A nanobody against NrdH-redoxin, swap by swap

The target was NrdH-redoxin, a small redox protein from Actinomycetota.

Target sequence: MPPLPPRVVLYGRDGCHLCDTAREIVEAVCAEQRVTWTEVDVDDDPTGALASEYGDYVPVVTVDGVQQGFWQVDGARLAKALARRRVSG

Starting nanobody (VHH, 117 residues): DVQLVESGGGVVQPGGSLRLSCVASGYISDFYWEGWYRQAPGKEREKVAHISDSGTTRYADSAKGRFTISRDESKNTVYLQMNSLRPEDTAAYYCRAADYAERKEYWGQGTLVTVSS

Structure prediction before any mutation:
């Protein structure tokens, strides 16, 4: 059975001070909730699709593929989203 | 509330230059970034240039090497210096700004750039 992907994705880029703040929040909440997370640099996508979709809005946080916030990430909202069971979709 | 006003558009010959300005109202703004977009007749609006609050700039491929975005924070003004203009640069140019504290985006009303002989 393949491992499930990380529930939380932080989309960001280098030189982004709001992204640094969001990373601290995501790391703390995910550690507390015992869930995995990953960070994606939108500029590392060679197709340009991630930069086009998220670049104006980094940092963007998703839980199970559903956007939970952008620019200023709310840790309480993130924790509440993680308390819900994982949904396909 | 923030209002953006563009200026500096006009008619110029191919190879010419224009400098667009985007002035934001108010003293204090939590501007996260500002960008310039353009829309030619019958086409979708496209991003041309971007400058962040840390000064990082990014450009569309069509603008690289010809356009320069810069910000004068003391005047709440962002500029787009457009050099080596081509007829395909003809469009309405709009500035757009993001206020991260208010989680709002603002658009200017646009300034027309026409490049023709």
């Amino acid at each position: 059975m393949p491992p499930l992907p990380p529930r939380v994705v932080l989309y960001g880029r280098d030189g982004c001070h709001l992204c640094d703040t969001a990373r601290e929040i995501v790391e703390a909440v995910c550690a507390e909730q015992r869930v995995t997370w990953t960070e994606v640099d939108v500029d590392d996508d060679p197709t340009g699709a991630l930069a086009s979709e998220y670049g104006d809005y980094v940092p963007v946080v998703t839980v199970d593929g559903v956007q939970q916030g952008f620019w200023q990430v709310d840790g309480a909202r993130l924790a509440k989203a993680l308390a819900r069971r994982r949904v396909s979709g | 509330d923030v209002q953006l006003v563009e200026s500096g558009g006009g008619v110029v010959q191919p190879g010419g230059s224009l400098r667009l300005s985007c002035v934001a109202s108010g003293y204090i703004s939590d501007f996260y970034w500002e960008g310039w977009y353009r829309q030619a007749p019958g086409k979708e609006r496209e991003k041309v240039a971007h400058i962040s609050d840390s000064g990082t700039t990014r450009y569309a491929d069509s603008a690289k090497g010809r356009f320069t975005i810069s910000r004068d924070e003391s005047k709440n003004t962002v500029y787009l210096q457009m050099n080596s203009l081509r007829p395909e640069d003809t469009a309405a140019y709009y500035c757009r700004a993001a206020d991260y504290a208010e989680r709002k985006e603002y658009w200017g009303q646009g300034t027309l750039v026409t490049v023709s002989s």

All structures and outcomes here were computed, by comparing predicted interfaces, and none was measured. Residues are numbered sequentially along each chain, without an antibody numbering scheme.

The starting design sat against the target using all three CDR loops and part of its framework. It surrounded the target's D56, a helix residue: binder K47 and R96 formed salt bridges to it, Y37 hydrogen-bonded to it, and W33 lay against it and bonded to its backbone. Next door, target Y57 made hydrogen bonds with binder R96 and E105.

The target's F70, W71 and Q72 met mostly CDR3, through binder A98, Y100 and R103. In CDR1, binder Y32 rested on target L18 and W71, while R58 in CDR2 reached target R13 and D43. Each step below changed the binder and was compared with the baseline, the best design up to that point.

1. Swapping H to Y at position 50, in CDR2, lowered predicted affinity. The histidine had only grazed target D56, and with tyrosine the complex could not be placed reliably. The larger ring may have crowded the residues around that aspartate, but there were no trustworthy new contacts to confirm this. The baseline stayed.

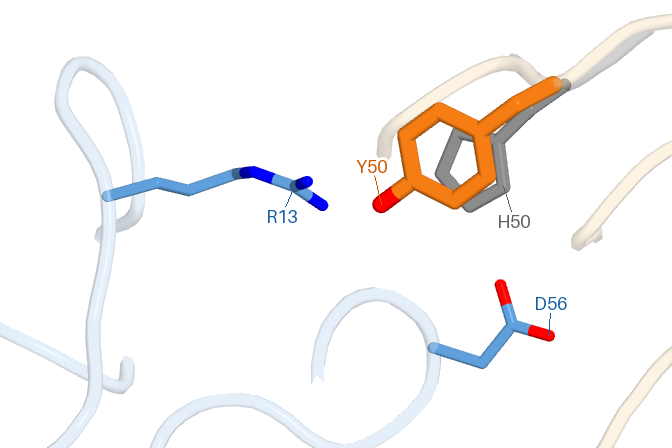
H to Y at position 50, overlaid on the earlier pose, with the old side chain gray, the new one orange, and target R13 and D56 blue. Each close-up shows one of several predicted models, with close polar atoms joined by dashes; the text counts only contacts that most of the models share.

2. With W to F at position 33, in CDR1, the modelled interaction got weaker. Tryptophan had lain against target D56 and W71 and hydrogen-bonded to the D56 backbone. The variant had no dependable pose. Phenylalanine is smaller and lacks the ring NH, so either difference could have mattered. W33 was retained.

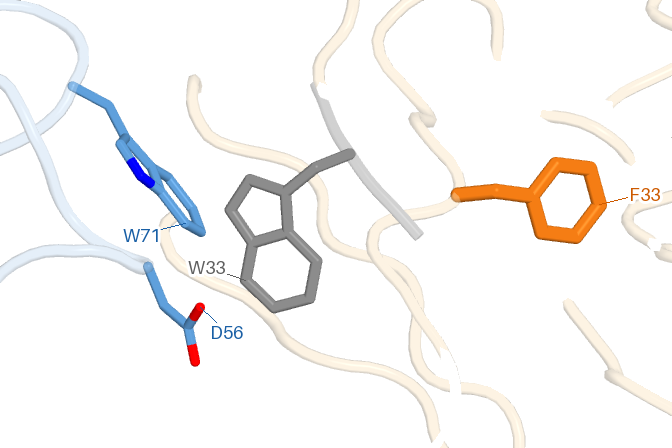
W to F at position 33, overlaid on the earlier pose beside target D56 and W71.

3. This step paired D to M at position 99 with Y to F at position 100, both in CDR3, and predicted affinity fell. Binder D99 had brushed target W71, while Y100 had rested on target L18 and Q72. The variant's placement was uncertain, and neither swap could be blamed alone. Both were dropped.

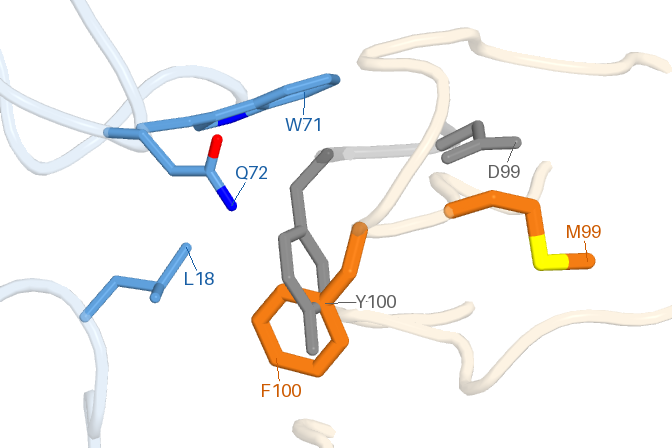
D to M at position 99 and Y to F at position 100, with target L18, W71 and Q72.

4. Changing W to D at position 33 weakened the modelled interaction and left no reliable pose. Aspartate offered no ring to lay against target D56 and W71, and it probably brought a negative charge close to that of D56. The baseline kept its tryptophan.

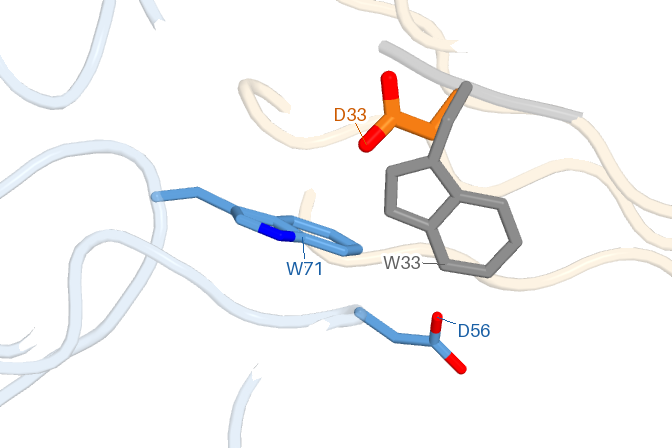
W to D at position 33, overlaid on the earlier pose beside target D56 and W71.

5. After R to T at position 96, in CDR3, predicted affinity was lower. Arginine had supplied a salt bridge to target D56 and a hydrogen bond to target Y57. Short, neutral threonine could not replace the charge pair, a plausible cause, although the variant's geometry was unresolved. The starting design remained the baseline.

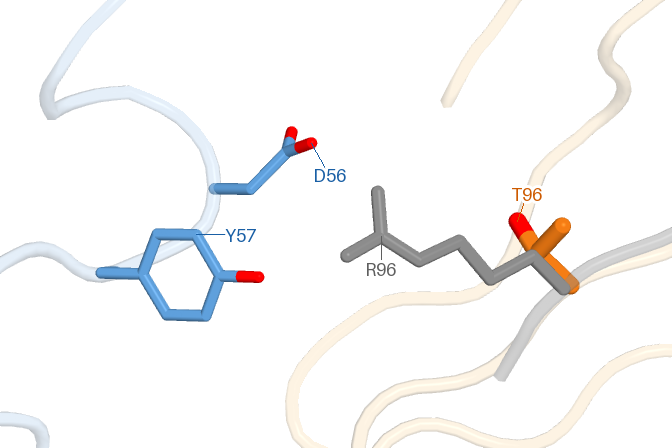
R to T at position 96, overlaid on the earlier pose beside target D56 and Y57.

6. Two CDR3 swaps, Y to L at position 100 and E to L at position 105, made the modelled interaction much stronger. Binder L100 kept the contacts with target L18 and Q72 and added W71. Binder L105 gave up glutamate's hydrogen bond to target Y57 but lay against both Y57 and W71. Elsewhere, binder R96 lost its bond to Y57, and R103 eased off W71. Covering these aromatic rings with nonpolar side chains apparently outweighed the losses, though this step could not divide the credit. Both leucines entered the baseline.

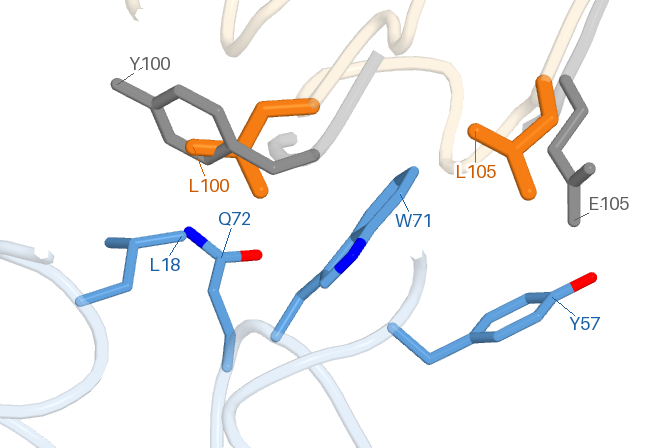
Y to L at position 100 and E to L at position 105, with target L18, Y57, W71 and Q72.

7. The swap of R to T at position 58, in CDR2, reduced predicted affinity. Arginine had formed a salt bridge with target D43, bonded to the backbone of target D14 and leaned on target R13. Threonine made no lasting contact. Removing the like charge beside R13 seemingly did not repay those losses, so R58 stayed.

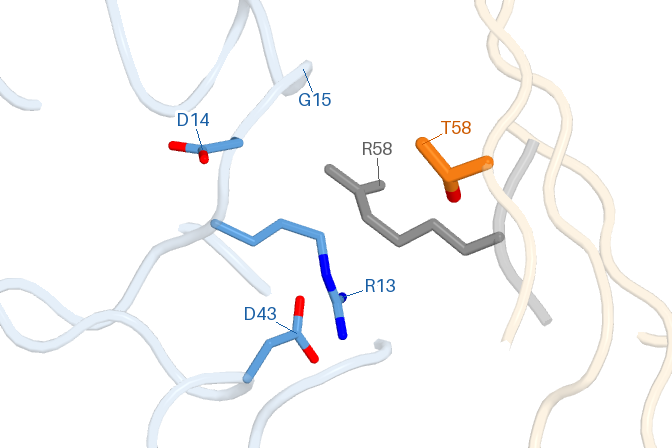
R to T at position 58, with target R13, D14, G15 and D43.

8. With Y to F at position 32, in CDR1, the modelled interaction became much weaker. The ring still rested on target L18 and W71, but the hydrogen bond to the backbone of target V58 was gone. Since the two side chains differ only by a hydroxyl, that group was probably important here. Tyrosine was kept.

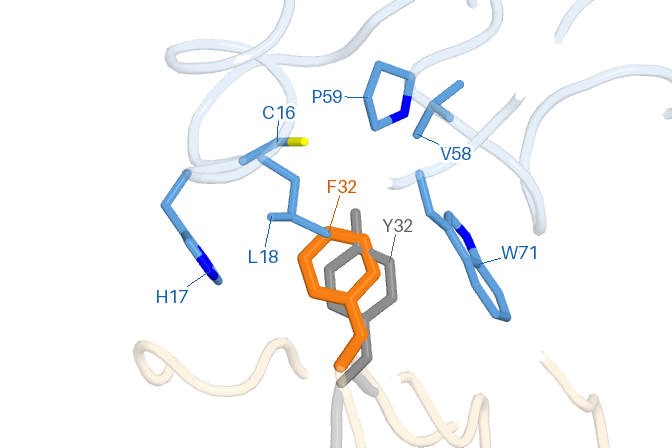
Y to F at position 32, with target residues including L18, V58 and W71.

9. Changing S to D at position 54, in CDR2, raised predicted affinity. Serine had only skimmed target G15, whereas aspartate settled against target H17, as did the neighbouring binder D53. An acidic group may suit histidine, which can donate hydrogen bonds and carry positive charge. However, binder Y32 and W33 lost their bonds to the target backbone, and R58 lost its salt bridge to target D43, so the contacts explained the net gain only partly. D54 joined the baseline.

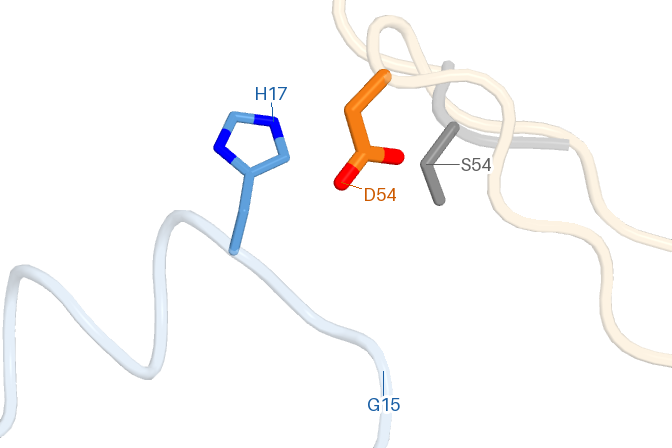
S to D at position 54, with target G15 and H17.

10. Swapping R to Q at position 103, in CDR3, left predicted affinity essentially unchanged. In this baseline, arginine made only glancing contact with target F70 and W71. Glutamine lay against F70 and bonded to its backbone, a reminder that added contacts need not bring a net benefit. The swap was not carried forward.

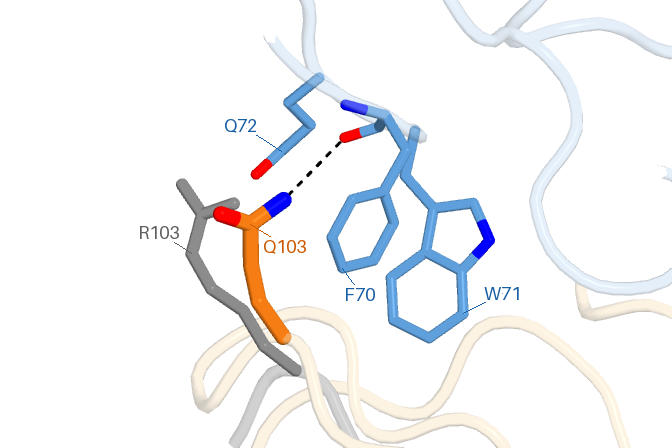
R to Q at position 103, with target F70, W71 and Q72.

11. The swap of W to F at position 33, now on the updated baseline, made the modelled interaction far weaker. Tryptophan's only steady contact here had been against target D56, yet phenylalanine again gave no convincing placement. With the backbone hydrogen bond already absent, this suggested that the size and shape of the ring mattered too. W33 stayed.

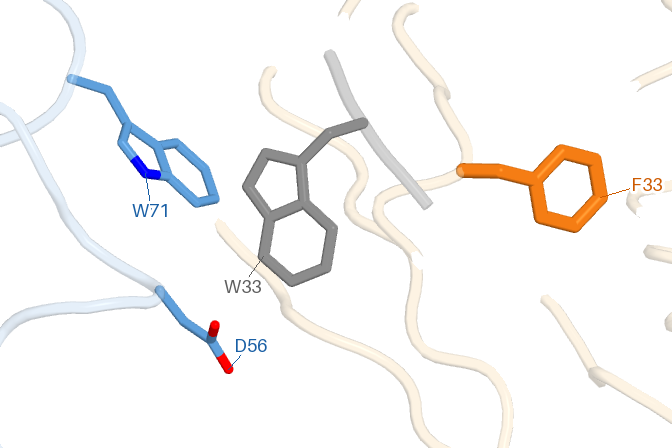
W to F at position 33, overlaid on the baseline pose beside target D56 and W71.

12. After A to H at position 101, in CDR3, predicted affinity was higher. Neither residue held a steady contact with the target, so the effect was presumably indirect, perhaps through loop shape. Binder Y32 gained contact with target H17, and binder W33 and R103 regained bonds to the backbones of target D56 and F70, respectively. Meanwhile, binder D53 stopped packing against H17, and L100 left target L18. This variant became the baseline.

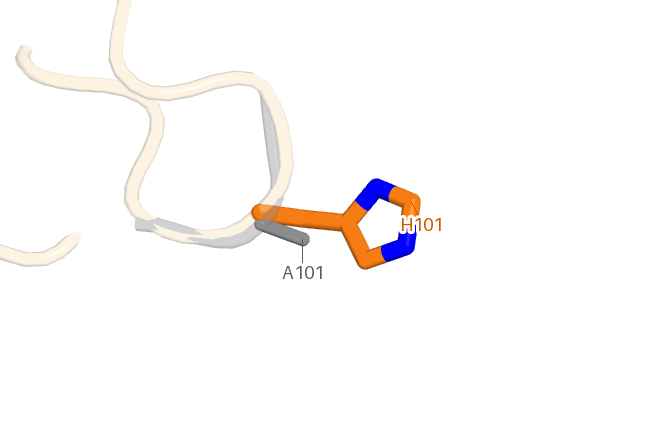
A to H at position 101, with no target residue near enough to draw.

13. This step combined T to S at position 56, in CDR2, with L to V at position 105, and predicted affinity dropped sharply. Binder T56 had grazed target G15, while serine made no stable contact. Valine still touched target Y57 and W71. Binder L100 traded target Q72 for L18, and R58 stopped leaning on target R13. The shorter valine may have fitted the aromatic surface less snugly, but the swaps were not tested separately. Neither was kept.

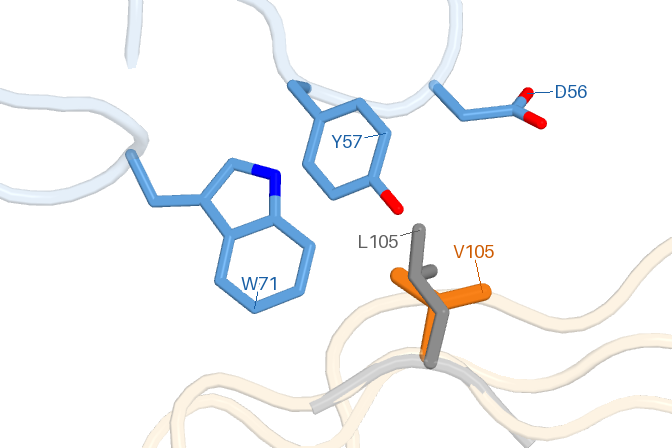
L to V at position 105, with target D56, Y57 and W71.

14. With D to N at position 54, the modelled interaction weakened. Asparagine sat against target H17 just as aspartate had, so the contacts did not explain the difference. The two are similar in shape, which pointed to the negative charge as the useful feature, consistent with aspartate also outdoing serine. D54 remained.

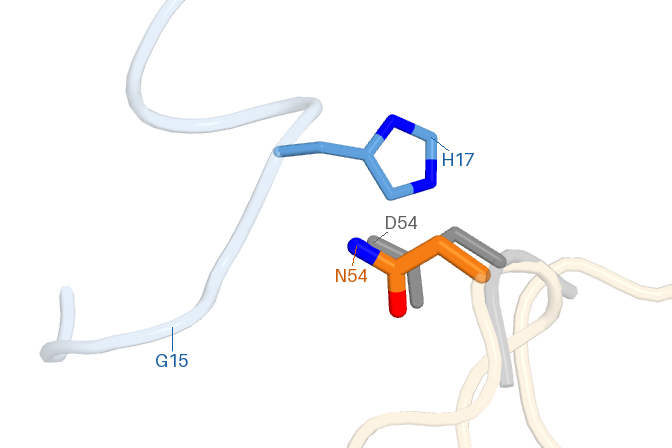
D to N at position 54, with target G15 and H17.

15. Changing L to G at position 100 left predicted affinity much lower. Leucine had covered target W71 and Q72, and glycine held on to neither. Binder Y32 shifted from target H17 to Q72, where it gained a hydrogen bond. Lost nonpolar contact, possibly with a floppier CDR3, was the likely cost. The baseline kept leucine.

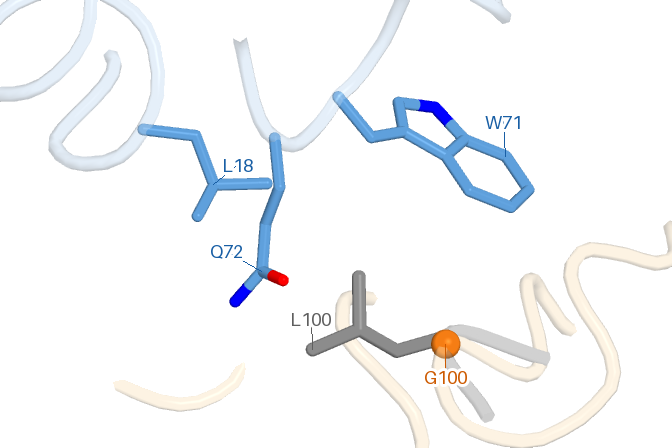
L to G at position 100, with target L18, W71 and Q72.

16. Swapping L to E at position 105, which restored the starting residue, greatly weakened the modelled interaction. Glutamate still touched target Y57 and W71, and both it and binder R96 regained hydrogen bonds to Y57. Binder D53 also settled back against target H17. The cost of stripping water from a charge beside aromatic rings probably exceeded these gains. This single swap showed that leucine was preferred here in its own right, and it stayed.

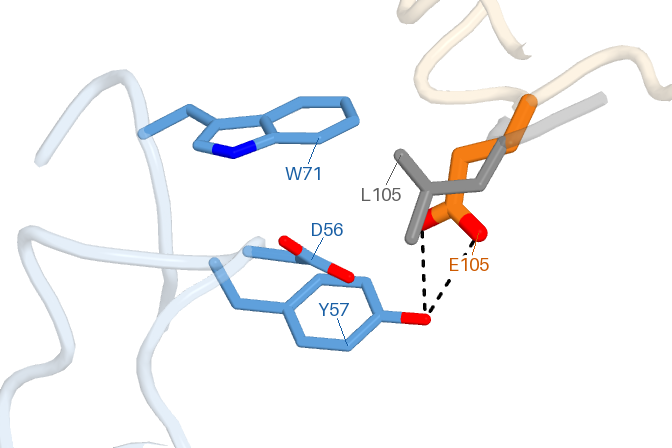
L to E at position 105, with target D56, Y57 and W71.

The best design overall came from step 12: DVQLVESGGGVVQPGGSLRLSCVASGYISDFYWEGWYRQAPGKEREKVAHISDDGTTRYADSAKGRFTISRDESKNTVYLQMNSLRPEDTAAYYCRAADLHERKLYWGQGTLVTVSS

It carried S to D at position 54, Y to L at position 100, A to H at position 101 and E to L at position 105. Its predicted affinity was much higher than the starting design's, and its interface was modelled with confidence. In that complex, binder D53 also hydrogen-bonded to target H17.

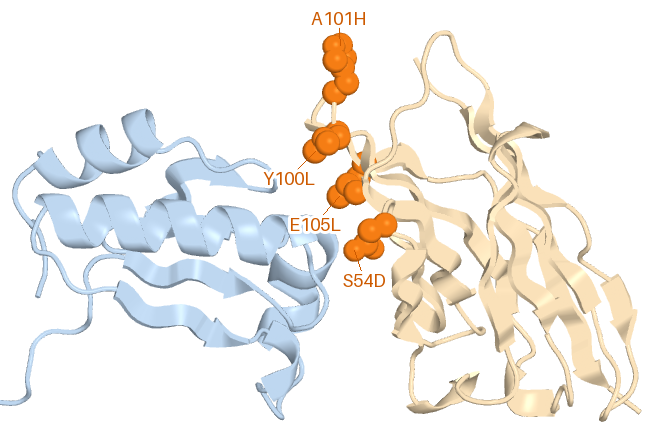
The whole final complex, with the target pale blue, the binder pale orange and side chains that differ from the start as orange spheres.

For this target, the predictions favored nonpolar cover over Y57 and W71, supplied by binder leucines at positions 100 and 105 alongside A98. Around target D56, they favored a positive R96 and a broad W33 ring, next to the untested framework contacts Y37 and K47. They also preferred binder tyrosine at 32, aspartate at 54 facing target H17, arginine at 58 near target R13 and, apparently indirectly, histidine at 101.

The binder changes to avoid, by these predictions, were glutamate at 105, glycine at 100, smaller residues at 33, threonine at 58 or 96, tyrosine at 50, and loss of the hydroxyl at 32 or the charge at 54. Matching each patch, charge against opposite charge and nonpolar side chains against aromatic rings, appeared to count for more than simply adding hydrogen bonds.